# Fitting a nanobody to trehalose 6-phosphate phosphatase

A surface that mixes charged side chains with hydrophobic patches asks a binder to cover the oily parts without stranding the charges. This site on trehalose 6-phosphate phosphatase from Chloroflexota posed that problem across helices, a strand and a loop.

Target sequence: MPYAFDRLALVREVLGRSPLGLITDVDGTISEIAPTPREARVSPLCRRYLTFLCRHLALVAVVSGRSAAEVRDMLGVGGVVYIGNHGLERWIKNQAELSNNAPDYSGMIKSALEELSSRLSAEGVTIENKGLSLTIHYRLSPEPEMAEREILSAVAASDRAKDLRVVRGRLALNLLPPVEVNKGTAVLDLIRDYGLQGGLYLGDDLTDIDAFRAVRSTSRSSKFRGFAIGVTSAEMPEGLVREADLTLNGVSDVERFLRWLSQNVPRLD

Starting nanobody: QLQLVESGGGLVQAGGSMRLSCAASRNVKYSELGWHRQAPGKQRELVAKIFLVLTDYADSVKGRFTISRDNTKNTVYLQMNSLKVEDTAVYYCAAEFGVSVNVYWGQGTQVTVSS

Predicted complex (target, then binder):
């Protein structure tokens, strides 16, 4: 897939469309991957560019695996639409609210957490409770491939967890409720709800492929024109580049691209 | 508990056409749907897949096979034209919601292409 800076004329074509939206993941896209999620940071320059873009675009949104509250606190930019927990919730009026058609599965998640906490105690394996989902991290395991297989086995054997959807992340497994909500359906909803005619999506991980497909499908089936932009890294999943329209090289390149966007979006009425 | 049921297989002469159908037990609008095939003694291989309007085909079937879907009937189709003896296989319907470790499979339908 082409490098985005080698195709800026195509990007400018999208920037000419109105209403225009920018939708992005956070971790590994606008924030470097850190040893723990708590240590991840978004640079002051990136926040400044996103603040500027909020004043000139119809939509600036993040779609994250983090809870809506956590990603709002991490980014701290007013005017951004925050969608958390892989699409299950949205930050509205100073609180997290369930997305459309997303029943409250927090009880099921809590029950699964209790059982899995007693079963998954191996070195380097931790469970993050996100309220509406769980993430089992194994980046710090001495043998990540074995850890993954053991986690999958434990989930399959658990009466409380076996009905959860399992979605791979970066050296992590996401346990999600049995509802058909993901980053892709969130992107489709945003395009519809904001009447977008142009859009850019930035993502770096397996769950962002769902969003890439949403952007690409909508571009082929409607008047909407958008690009799915894959942020590459040494740890990028297979298929990320294949499913993207354009690429950027890591988080520093995303910051550079956001600067370019800030300089090139139409100054609107 | 998604169930997938294939139909439409059978015997056809080389050069002929056949249409496979796969009915899903519930709404699959936002799932990726696909057809895979397994010839005797070979591994199962992707034939075609569809997500909304996005389609992808194995090179061996491009221009001859067409995948389509009818969301009002929760059904995916495989139109197979200009059939060759090497298209002989059991054809399986598959469904996957998003990038997930879980794929749902049908029981399969036999397609036999005679010379």
């Amino acid at each position: 897939m082409p490098y985005a800076f080698d195709r800026l004329a195509l990007v400018r074509e999208v920037l000419g469309r109105s209403p225009l939206g920018l939708i992005t993941d956070v971790d590994g896209t606008i924030s470097e991957i850190a040893p723990t999620p708590r240590e991840a940071r978004v640079s002051p320059l990136c926040r400044r560019y996103l603040t500027f873009l909020c004043r000139h675009l119809a939509l600036v949104a993040v779609v994250s695996g983090r809870s809506a509250a956590e990603v709002r606190d991490m980014l701290g930019v007013g005017g951004v639409v925050y969608i958390g927990n892989h699409g299950l919730e949205r930050w509205i009026k100073n609180q997290a609210e369930l997305s459309n058609n997303a029943p409250d599965y927090s009880g099921m998640i809590k029950s699964a957490l209790e059982e899995l906490s007693s079963r998954l105690s191996a070195e380097g394996v931790t469970i993050e409770n996100k309220g509406l989902s769980l993430t089992i991290h194994y980046r710090l395991s001495p043998e990540p491939e074995m850890a993954e297989r053991e986690i999958l086995s434990a989930v399959a054997a658990s009466d409380r967890a076996k009905d959860l959807r399992v979605v791979r992340g970066r050296l992590a497994l996401n346990l999600l409720p049995p509802v058909e909500v993901n980053k892709g359906t969130a992107v489709l909803d945003l395009i519809r709800d904001y009447g977008l005619q142009g859009g850019l999506y930035l993502g770096d991980d397996l769950t962002d492929i769902d969003a890439f497909r949403a952007v690409r499908s909508t571009s082929r089936s409607s008047k909407f024109r958008g690009f799915a932009i894959g942020v590459t890294s040494a740890e990028m999943p297979e298929g990320l580049v294949r499913e993207a329209d354009l690429t950027l090289n890591g988080v520093s390149d995303v910051e550079r691209f956001l600067r370019w966007l800030s300089q090139n979006v139409p100054r609107l009425d | 508990q998604l169930q997938l049921v294939e139909s439409g297989g059978g015997l056809v002469q080389a050069g002929g056409s056949m249409r496979l159908s796969c009915a899903a037990s519930r709404n699959v609008k936002y799932s990726e749907l696909g057809w895979h095939r397994q010839a005797p003694g070979k591994q199962r291989e992707l034939v075609a897949k569809i997500f909304l309007v996005l389609t992808d085909y194995a090179d061996s079937v491009k221009g001859r096979f067409t995948i389509s879907r009818d969301n009002t009937k929760n059904t995916v189709y495989l139109q197979m034209n200009s059939l060759k003896v090497e298209d002989t296989a059991v054809y399986y319907c598959a469904a996957e919601f998003g990038v997930s470790v879980n794929v749902y499979w049908g029981q399969g339908t036999q397609v036999t292409v005679s010379s």

The structures and binding effects described here, however plausible, were computed rather than measured. Numbering is sequential along each chain and follows no antibody scheme.

## D to W at position 56, V to I at position 99

Predicted affinity decreased sharply from the starting design. Binder position 56 in CDR2 made no lasting contact either way, while I99 in CDR3 kept valine's contacts with target L206, I209 and D210. The contacts did not explain the loss.

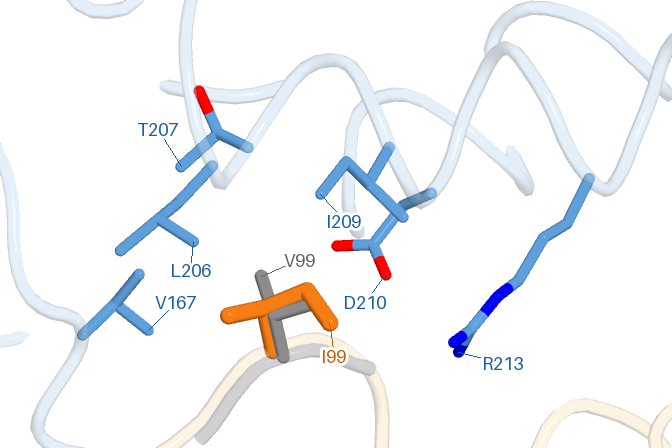
V to I at position 99 near target L206, I209 and D210, with the old side chain gray, the new orange and target residues blue. Each close-up shows one of several predicted models, with close polar atoms joined by dashes; a bond that most other predictions lack is treated as absent in the text.

## E to D at position 32, S to V at position 100

This candidate was predicted to weaken binding greatly. The shorter acid in CDR1 still paired with target R213. Binder V100 touched target V167 but lacked serine's hydrogen bond to the V166 backbone, a possible cost.

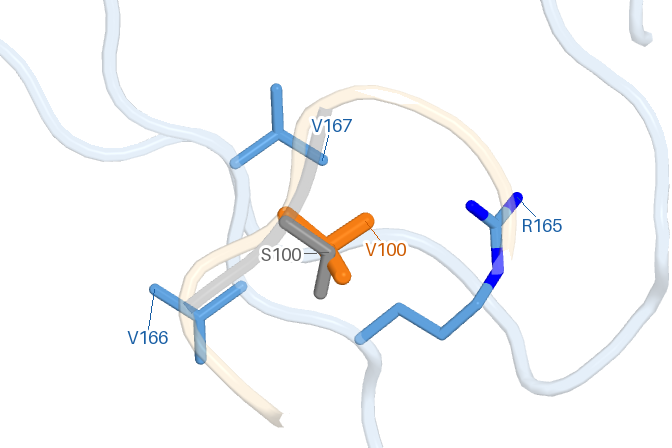
S to V at position 100 beside target R165, V166 and V167.

## Y to N at position 30, L to I at position 54

Predicted affinity fell steeply. Binder Y30 had rested against target L188, and L54 against target R213, R216, S217 and R220. The candidate could not be placed reliably, leaving its contacts unknown.

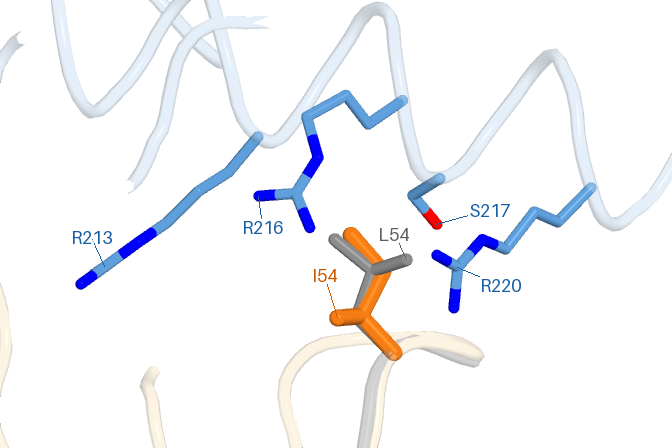
L to I at position 54, overlaid on the earlier pose near target R213, R216, S217 and R220.

## Y to N at position 30

Alone, this change also caused a large decrease in predicted affinity. Placement was again uncertain, suggesting that a small polar amide could not replace the ring against target L188.

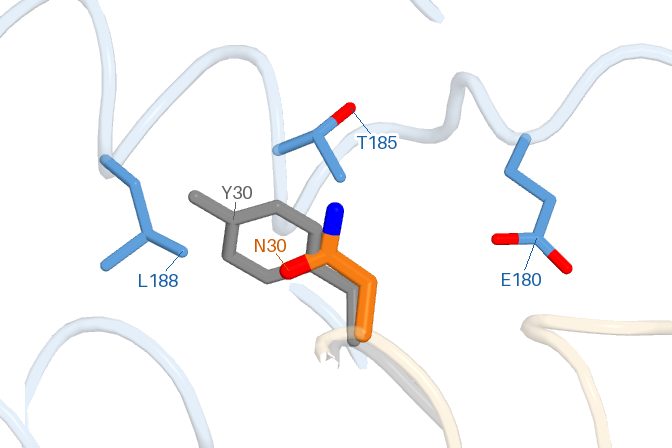
Y to N at position 30, overlaid on the earlier pose near target E180, T185 and L188.

## S to Y at position 31, V to T at position 99

The pair was predicted to strengthen binding and became the current lead. Binder S31 had only grazed target E180, whereas tyrosine lay against it and formed a hydrogen bond. Binder T99 lost contact with target L206 but added a hydrogen bond to D210. Either hydroxyl meeting a carboxylate could have helped.

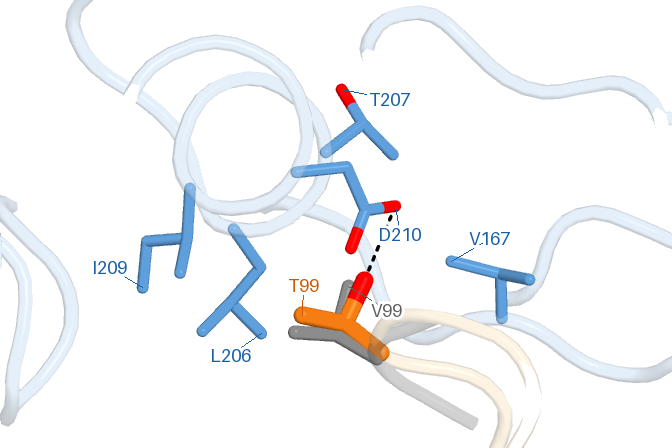
V to T at position 99 near target L206, I209 and D210.

## F to S at position 97, G to K at position 98

Predicted affinity dropped far below that of the current lead. Binder F97 had contacted target R165, E180, V181, N182 and T185, while G98 had skimmed target N182 and D210. No dependable pose emerged; removing the ring or crowding the glycine position might have been responsible.

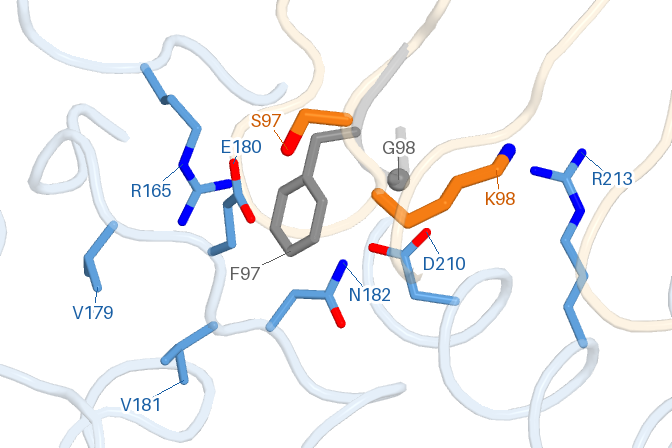
F to S at position 97 and G to K at position 98, overlaid on the earlier pose near target R165, E180, N182 and D210.

## S to D at position 100

Predicted affinity increased, and the change was carried forward. The binder exchanged a hydrogen bond to the backbone of target V166 for packing and a salt bridge with R165. A complementary charge apparently suited this strand better than a neutral hydroxyl.

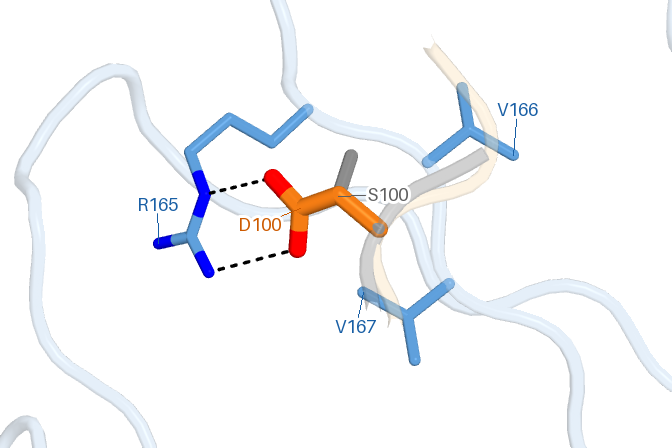
S to D at position 100 beside target R165, V166 and V167.

## F to W at position 51

Predicted affinity was essentially unchanged, so phenylalanine stayed. The larger CDR2 ring reached beyond target R213 to L188, A214 and S217, and binder Y30 gained contact with target T185. Broader contact brought no evident benefit.

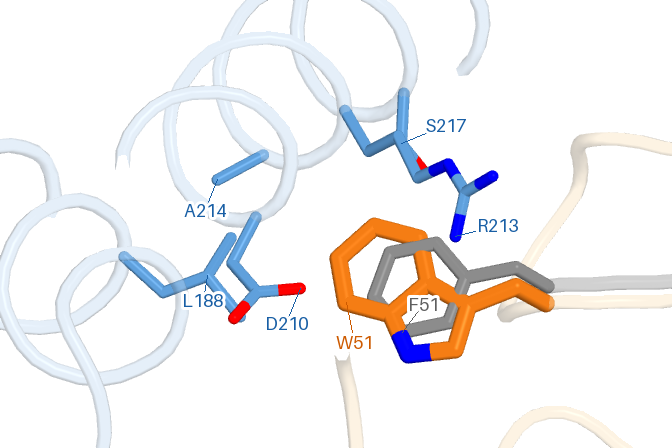
F to W at position 51 near target L188, R213, A214 and S217.

## L to Y at position 52, L to I at position 54

These changes were predicted to weaken binding. Binder Y52 added contact with target L188, but I54 no longer reached target R213 or R216. Among other shifts, binder E32 lost its salt bridge to target R213. Poorer contact with this helix may have outweighed the additions.

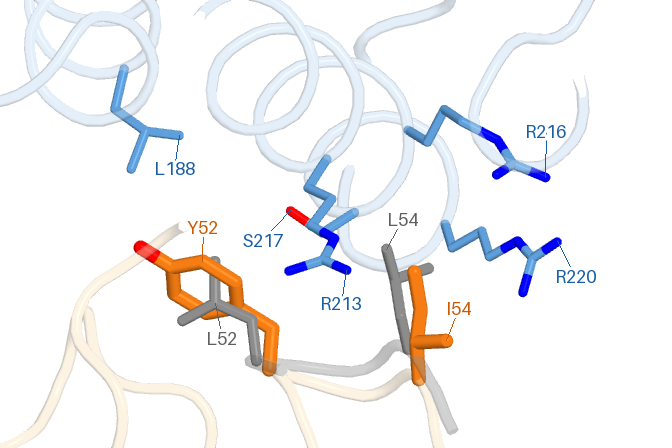
L to Y at position 52 and L to I at position 54 near target L188, R213, R216, S217 and R220.

## K to R at position 29

The change left predicted affinity about level and was not kept. Neither side chain at this CDR1 position engaged the target consistently.

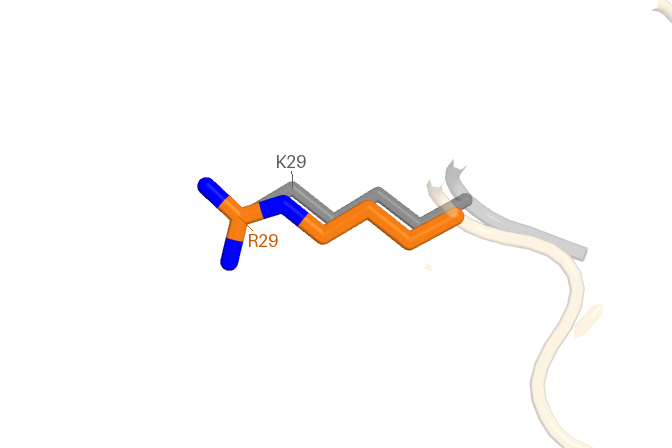
K to R at position 29, with no target residue near enough to show.

## L to G at position 52, T to V at position 99

An increase in predicted affinity made this candidate the current lead. Binder G52 only brushed target S217, but its neighbor V53 gained a backbone hydrogen bond to that serine, perhaps because glycine let the loop settle. Binder F51 also reached S217, and Y30 reached target T185. The restored V99 gave up threonine's extra hydrogen bond and recovered hydrophobic contact with target L206 and I209. Neither change could be credited alone.

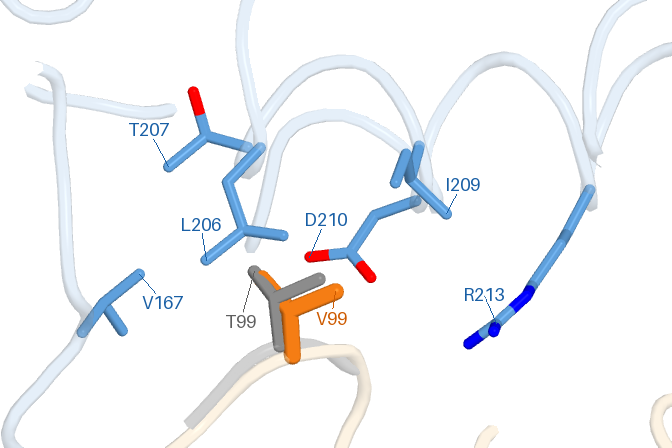
T to V at position 99 near target L206, I209 and D210.

## L to I at position 54, D to S at position 100

Binding was predicted to weaken greatly. Binder I54 lost contact with target R213, while S100 traded the salt bridge to target R165 for its former hydrogen bond to V166. This fitted the earlier preference for aspartate, though isoleucine may have contributed.

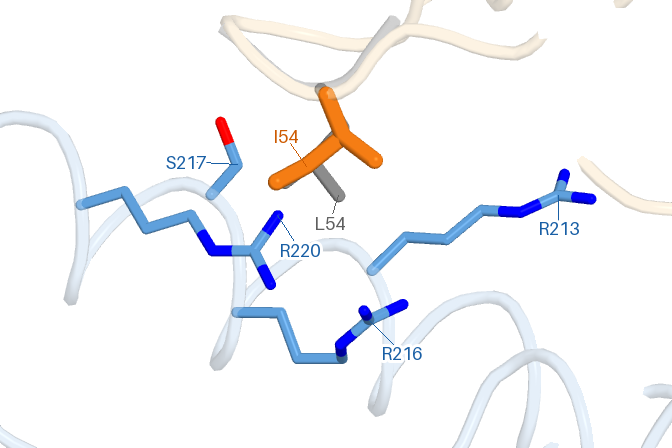
L to I at position 54 near target R213, R216, S217 and R220.

## V to Y at position 99

Predicted affinity decreased. Tyrosine still touched target L206 and I209 and gained a hydrogen bond to R213, but the backbone hydrogen bond to target D210 disappeared. The bulky ring may have displaced the binder's main chain.

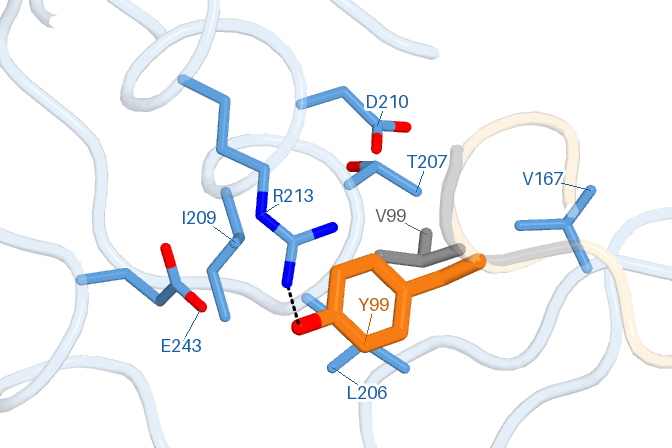
V to Y at position 99 near target L206, I209, D210 and R213.

## Y to W at position 30, Y to K at position 31

A large decrease in predicted affinity followed. Binder Y30 had covered target T185 and L188, and Y31 had hydrogen-bonded to target E180. Lysine might in principle have paired with that acid, but the modelled complex was too uncertain to interpret.

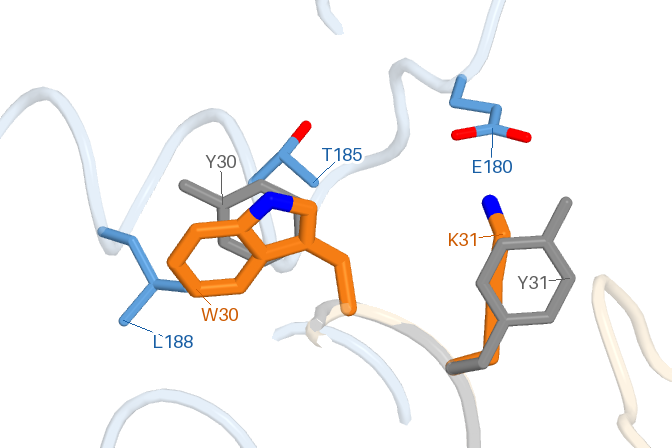
Y to W at position 30 and Y to K at position 31, overlaid on the earlier pose near target E180, T185 and L188.

## The resulting design and the site's preferences

The best design overall was: QLQLVESGGGLVQAGGSMRLSCAASRNVKYYELGWHRQAPGKQRELVAKIFGVLTDYADSVKGRFTISRDNTKNTVYLQMNSLKVEDTAVYYCAAEFGVDVNVYWGQGTQVTVSS

It carried S to Y at position 31, L to G at position 52 and S to D at position 100, with position 99 back at valine. Its predicted affinity was far above the start's, and its interface was modelled with confidence.

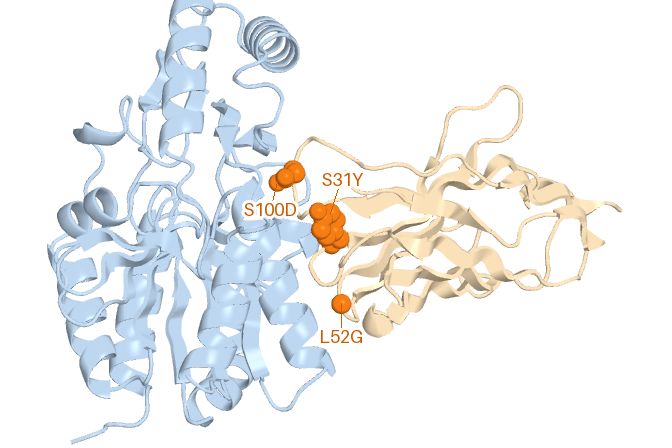
The final complex, with the target pale blue, the binder pale orange and side chains differing from the start as orange spheres.

In CDR3, the predictions favored an acid at position 100 facing target R165, the only gain isolated by a single change. Alongside it sat aromatic F97, V101 with its backbone bonded to target V166, and a compact valine or threonine at position 99 that kept the backbone bond to target D210.

In CDR1, they favored tyrosine at position 30 against target L188 and, less certainly, at position 31 against target E180. Binder R26 and E32 supplied salt bridges to target E180 and R213, respectively. In CDR2, the favored arrangement laid F51, V53 and L54 along the arginine-rich helix, with glycine at position 52.

The predictions argued against asparagine at position 30 and tyrosine at position 99. Candidates that lost F97 or carried isoleucine at position 54 also fared poorly, although always alongside another change.